Side-chain replacements in a minibinder against a cupin-fold protein

The binder covers a largely nonpolar patch of β-strands, bordered by aspartate-bearing loops and a helix, on a mannose-6-phosphate isomerase-like protein (cupin superfamily) from Actinomycetes. All structures and binding effects described here come from computation, not experiment.

Target sequence: MSTDSVESELIRTSLLAADLAGSDFVIAEWEQPPSTSGKPEPVAPLHVHRGDDEAWYVLAGSLGFSFDGREFEVPAGGAALARAGVVHTYWNAAPVVARYLLITTPKIRELIAVLHDRERQQGRSTAEIFAAYDSELA

Starting binder sequence: MSARTRSRTPLFQVFAVFFMKGLRKKLGPSGAEVRDVERRAEGILRKRLANPDLSLREFIEGSVADLNQLKADFIRERAEAAQ

Co-folded model of the target and the binder:
């Protein structure tokens, strides 16, 4: 996940987290603006979650994905699912804002929160933080 | 028209995958238990998919609540069967 390019452009909302205590998954609504560099930039570094699935449901626009080196796009109304062990990243490949739901386990939601919170990082490298959540940079 | 074919079916499928994986990991159900719970989860989610009046938020919140209740029911039923 790119920490430099997305803070003001991410939507993190408690509205979709209602009554997720004890749930097997957490849902958040996100936005990803179009790339300003002329090429889509991955939202997160290429990585893998060893025990946890991660999924996306596209609300508007589209998202591009790489799963184990296979690239594809998902339009609004579609979903993508990275099973545990699938090396992945994603990006906004379209010239419009992508709105989507990010569905994770509670562990991976916490990983994402730490990656966006310098105090919680406690001086660890990105690789060290991923490892703390059963995950690995590729 | 194509927006209607891109309805909430993929979202329902994702919820089911996460729910069943969590059930297997945390509760260790038998194969027969897995099949039974999976059938019940799909029935719950199909009922909500069939309701055209639900907002996306209502669909999500209701689906999560129903799946949490199904998990609670499973735990209770397993405990009762062990007595």
């Amino acid at each position: 996940m790119s920490t430099d390019s997305v803070e003001s452009e991410l939507i993190r909302t408690s509205l979709l987290a209602a009554d997720l205590a004890g749930s097997d998954f957490v849902i958040a609504e996100w936005e990803q603006p179009p790339s300003t560099s002329g090429k889509p930039e991955p939202v997160a570094p290429l990585h893998v979650h060893r025990g946890d699935d991660e999924a996306w449901y596209v609300l508007a626009g589209s998202l591009g994905f790489s799963f184990d080196g296979r690239e594809f796009e998902v339009p609004a109304g579609g979903a993508a699912l990275a099973r545990a062990g699938v090396v992945h990243t994603y990006w906004n490949a379209a010239p419009v804002v992508a709105r989507y739901l990010l569905i994770t386990t509670p562990k991976i939601r916490e990983l994402i929160a730490v990656l966006h919170d310098r105090e919680r990082q406690q001086g660890r490298s990105t690789a060290e933080i991923f490892a703390a959540y059963d995950s690995e940079l590729a | 028209m194509s927006a209607r074919t891109r309805s909430r079916t993929p979202l329902f499928q994702v919820f089911a995958v996460f729910f069943m994986k969590g059930l297997r990991k945390k509760l260790g159900p038998s194969g027969a238990e897995v099949r039974d719970v999976e059938r019940r989860a799909e029935g719950i989610l199909r009922k909500r998919l069939a309701n055209p009046d639900l907002s996306l938020r209502e669909f999500i919140e209701g689906s999560v609540a129903d799946l949490n209740q199904l998990k609670a029911d499973f735990i209770r039923e397993r405990a009762e069967a062990a007595q």

The 83-residue minibinder meets this surface with helices 1 and 3. Each round modifies the best design so far and is compared with it.

Round 1 places V17P in helix 1, likely giving a far poorer binder. Valine rests against target Leu81, whereas proline only grazes Leu81 and Arg83. Proline also lacks the backbone amide hydrogen that a helix needs, so it probably disturbs the main binding helix.

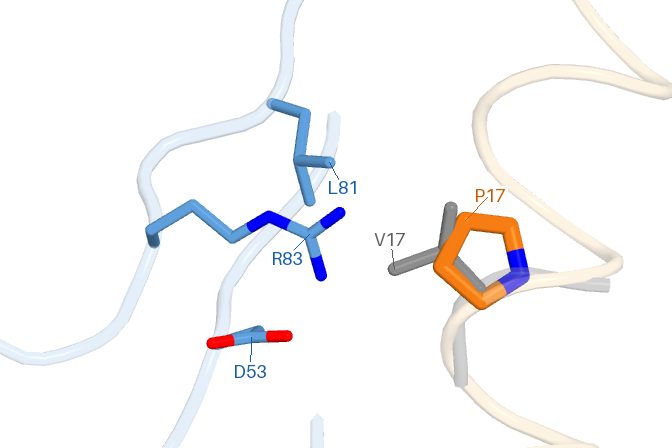
V17P, with the old side chain in gray, the new one in orange, and target Asp53, Leu81 and Arg83 in blue. Each close-up shows one of several predicted models, with close polar atoms joined by dashes; some don't hold up in repeat predictions, and the text doesn't count them.

In round 2, the L11E form is predicted to perform far worse. Leu11 of helix 1 lies against target Tyr57 and Leu101, and the variant cannot be placed reliably. The cost of burying a carboxylate on this nonpolar surface is a plausible cause.

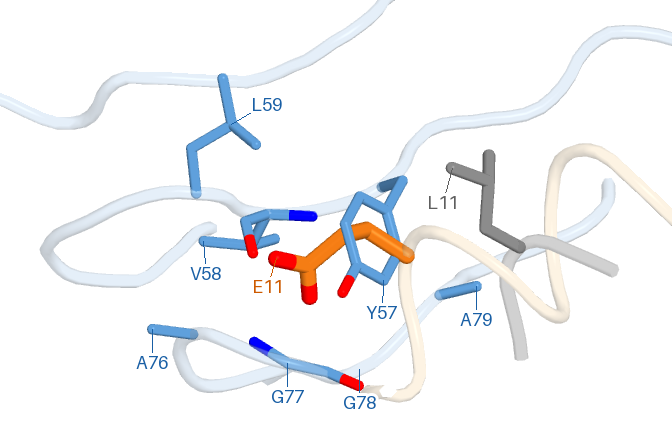
L11E laid onto the earlier pose, near target Tyr57, Leu59 and Ala79.

Predicted affinity for the K71Y variant of round 3 drops sharply. Lys71, in helix 3, forms a salt bridge with target Asp24 and a hydrogen bond to the backbone of target Gly22. Tyrosine holds no lasting contact, the binder shifts, and its Lys21 stops packing against target Asp53. The positive charge may therefore help position the binder.

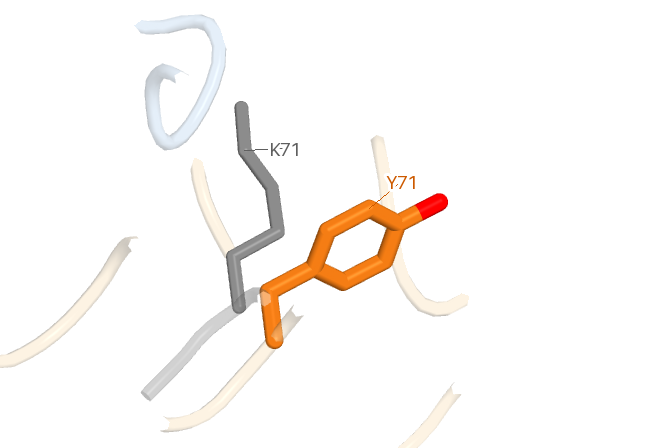
K71Y, with the old binder laid onto the new pose.

Round 4 combines V17A and G22A in helix 1, likely giving a better binder. Ala17 only brushes target Leu81 and Arg83, but Ala22 settles against target Asp24, which glycine scarcely reaches. Binder Phe18 gains target Thr105, while binder Pro10 loses target Gly78. Alanine favors helices more than either original residue, which may contribute, although neither replacement can be credited alone. Both are carried forward.

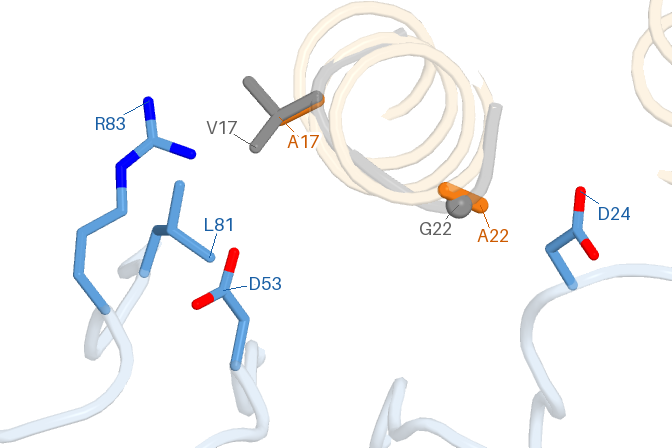
V17A and G22A beside target Asp24, Asp53, Leu81 and Arg83.

Against the target, the F15L form of round 5 is expected to perform worse than the best design so far. Both side chains reach from helix 1 to target Phe25 and Ile27, but the smaller leucine may cover them less fully. A new salt bridge from binder Arg57 to target Asp19 does not make up the difference.

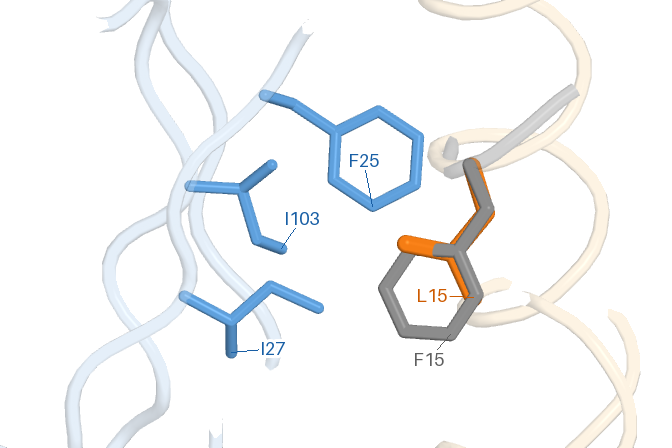
F15L beside target Phe25, Ile27 and Ile103.

In round 6, predicted affinity falls steeply with L11F and K21H. Phe11 keeps target Tyr57 and Leu101 and adds Ile27. His21, further along helix 1, touches target Asp53 and Arg83, but offers Asp53 a hydrogen bond in place of lysine's salt bridge. Either the lost charge or crowding by the phenyl ring could outweigh the added contacts.

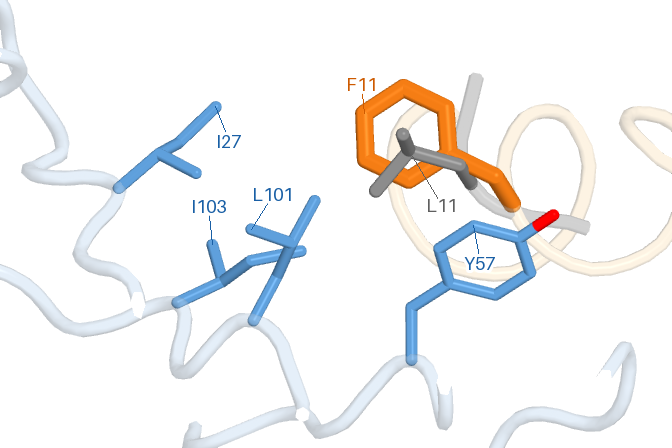
L11F among target Ile27, Tyr57, Leu101 and Ile103.

Round 7 introduces F18Q, likely making a much poorer binder. Phe18 of helix 1 sits in a pocket formed by target Phe25, Asp53 to Ala55, and Ile103 to Thr105. With glutamine, no dependable bound arrangement emerges, suggesting that a flexible polar amide cannot stand in for the ring.

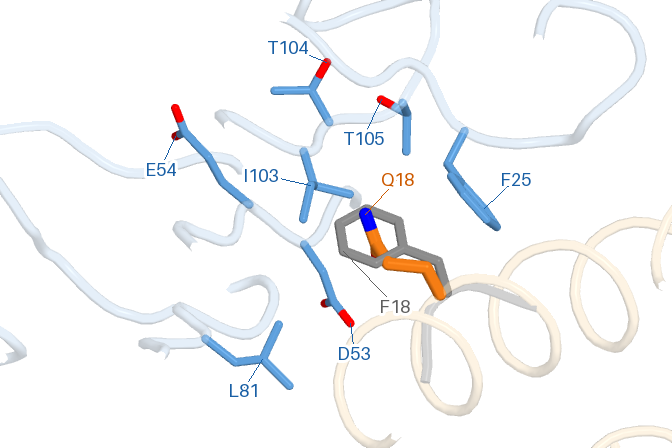
F18Q among target Phe25, Asp53, Leu81 and Ile103.

The round 8 form, with R6M and F15R, performs far worse in the prediction. Early in helix 1, Arg6 hardly reaches target Gly77, while methionine spreads over Tyr57, Leu59, Ala76 and Gly77. Arg15 still meets target Phe25 and Ile27, but brings a charge to nonpolar partners. That mismatch is a plausible cause, though it is not tested alone.

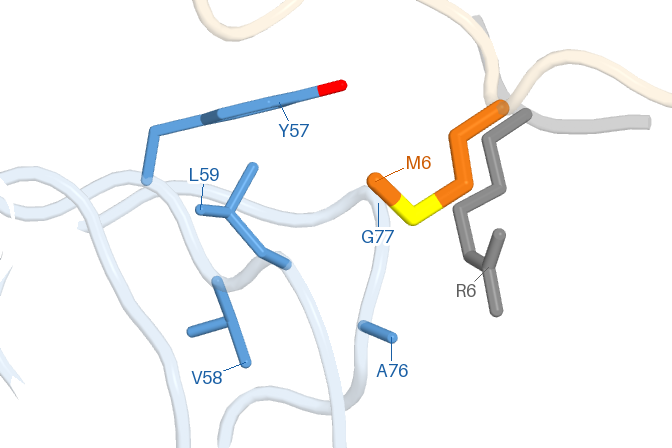
R6M beside target Tyr57, Leu59, Ala76 and Gly77.

Predicted affinity goes down in round 9 with F18Y and N68Y. Tyr18 stays in the pocket and hydrogen-bonds to the backbone of target Asp53 and Ile103, but loses packing against Glu54, Ala55 and Thr105. In helix 3, Asn68 skims target Ala21 to Ser23, whereas Tyr68 finds no stable partner. The new hydrogen bonds may not repay burial of a hydroxyl, but either replacement could be responsible.

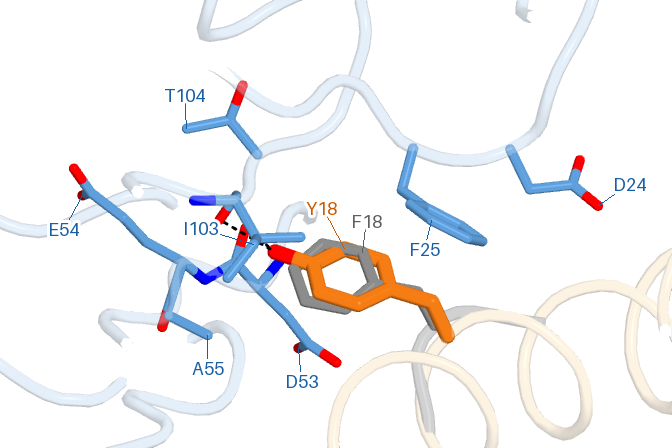
F18Y among target Phe25, Asp53, Ala55 and Ile103.

Round 10 makes F15M, leaving a binder likely on par with the best design so far. Methionine keeps the contacts with target Phe25 and Ile27, and binder Arg57 gains packing with target Leu16 and a salt bridge to Asp19. A long, pliable nonpolar chain may fit here more easily than branched leucine. Phe15 is retained.

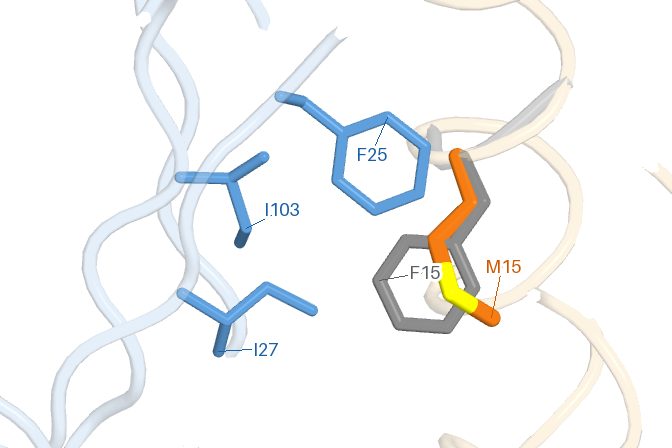
F15M beside target Phe25, Ile27 and Ile103.

In round 11, the form carrying F18Y and K21I is expected to perform far worse. Its position on the target is uncertain, so no new contacts can be assigned. The pair adds a hydroxyl to the pocket-filling ring and removes the charge that pairs with target Asp53, and both changes may contribute.

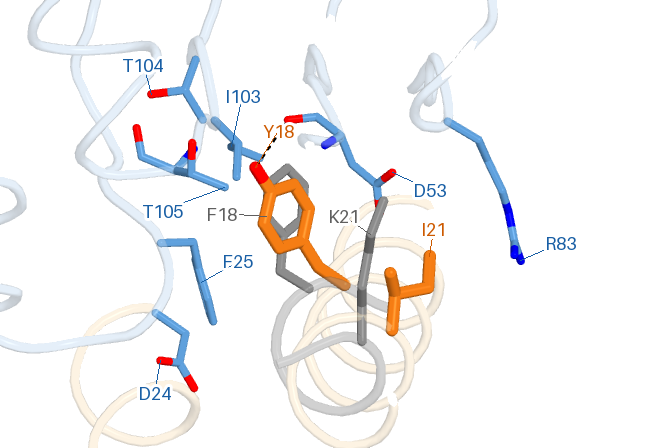
F18Y and K21I near target Phe25, Asp53, Arg83 and Ile103.

Computed affinity for the N68P variant of round 12 goes down markedly. Like asparagine, proline only skirts target Gly22 and Ser23. Elsewhere, despite some gains, binder Leu11 loses target Leu101 and binder Lys26 loses its salt bridge to target Asp24. Distortion of helix 3 could explain such distant effects.

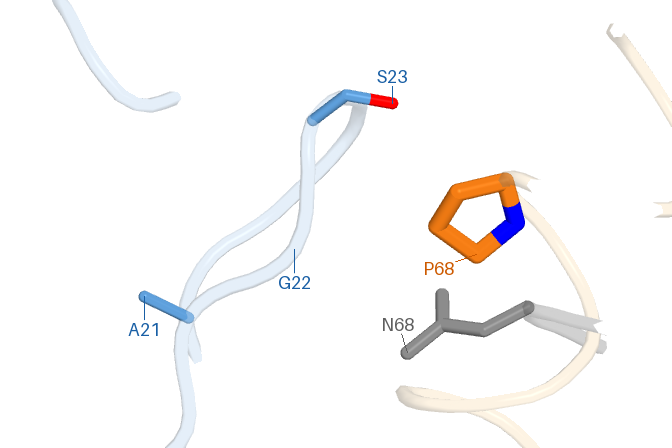
N68P beside target Ala21, Gly22 and Ser23.

Round 13 puts P10I in helix 1, likely giving a better binder. Proline makes only glancing contact with target Gly77 and Ala79, whereas isoleucine packs against Ala79. Binder Ser7 gains hydrogen bonds to target Tyr57 and the Gly77 backbone, while binder Val14 loses target Ala55. Fuller nonpolar contact and a less constrained backbone may seat this end of the helix better. P10I is carried forward.

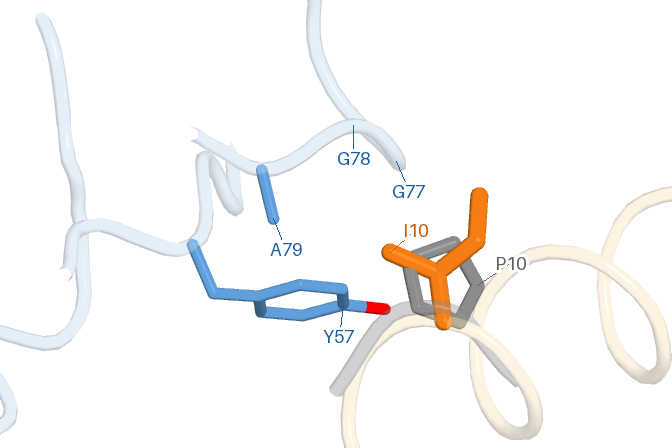
P10I beside target Tyr57, Gly77, Gly78 and Ala79.

With V64L and L67K in helix 3, the round 14 form is predicted to perform far worse. Val64 leans on target Phe25 and Leu67 lightly touches it, but the variant yields no well-defined complex. Extra bulk or a charge near that ring may be poorly tolerated, and the binder's own packing could also suffer.

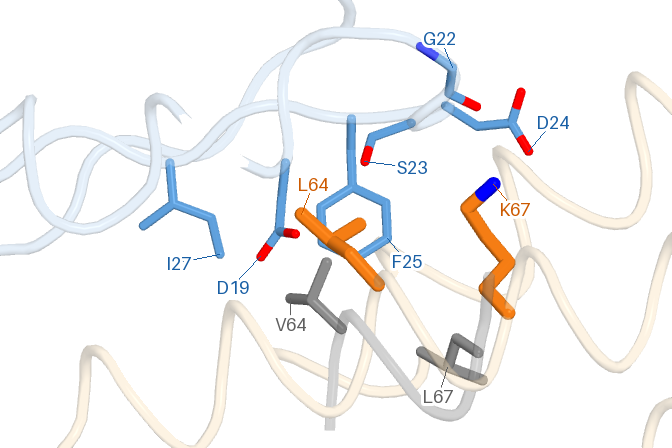
V64L and L67K laid onto the earlier pose, near target Asp19, Asp24, Phe25 and Ile27.

In round 15, predicted affinity drops greatly with V14W and I60Y. Val14 of helix 1 contacts target Ile103, and Ile60 of helix 3 contacts target Leu16. The variant has no convincing placement, perhaps because one or both aromatic rings are too large for these spaces.

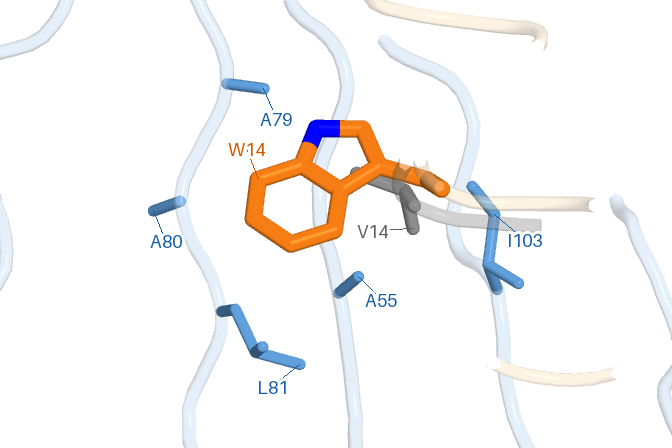
V14W among target Ala55, Ala79, Leu81 and Ile103.

Round 16 applies F18Y and N68Y to the design now carrying Ile10, likely giving a poorer binder. Tyr18 hydrogen-bonds to the backbone of target Asp53, Glu54, Ala55 and Ile103, but gives up packing against Glu54, Ala55 and Leu81. Tyr68 trades asparagine's hydrogen bond to target Ser23 for packing there and a bond to the Asp24 backbone. As in round 9, added hydrogen bonds seem not to offset the pair's cost.

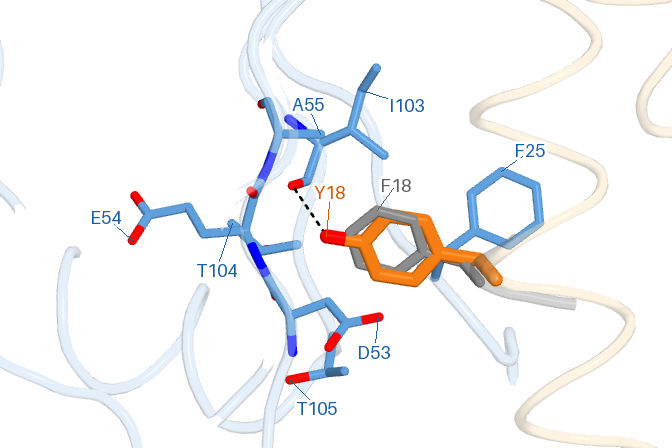
F18Y among target Asp53, Glu54, Ala55 and Ile103.

The best design overall comes from round 13. It carries P10I, V17A and G22A, has a confidently modelled interface, and is predicted to bind far better than the starting design.

Final binder sequence: MSARTRSRTILFQVFAAFFMKALRKKLGPSGAEVRDVERRAEGILRKRLANPDLSLREFIEGSVADLNQLKADFIRERAEAAQ

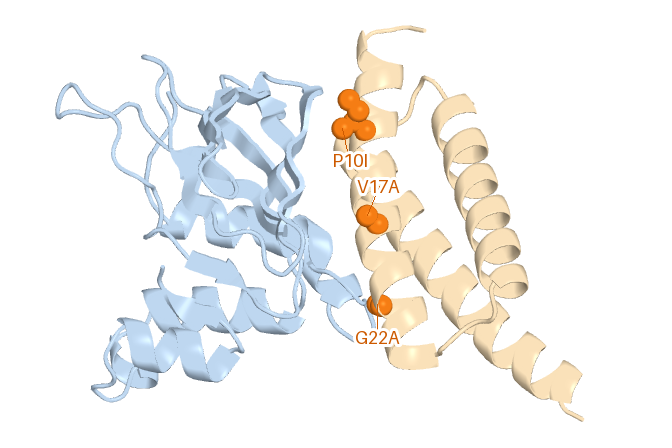
The final complex, with the target in pale blue, the binder in pale orange, and the side chains changed by P10I, V17A and G22A as orange spheres.

Against this target, the predictions favor a closely fitted nonpolar face on helix 1: Phe18 in the pocket by target Phe25 and Ile103, Leu11 on target Tyr57 and Leu101, Val14 on target Ile103, Ile10 on target Ala79, and phenylalanine or methionine at position 15 over target Phe25 and Ile27. Alanines at binder positions 17 and 22 are favored as a pair, and helix 3 adds aliphatic Ile60 and Val64 against target Leu16 and Phe25. At the rim, the favored design keeps positive charges, with Lys21 facing target Asp53 and Lys26 and Lys71 facing target Asp24. The predictions argue against proline within the binding helices, charged or polar groups on the nonpolar face and, on the evidence of paired replacements only, larger side chains at binder positions 11, 14, 18, 60 and 64.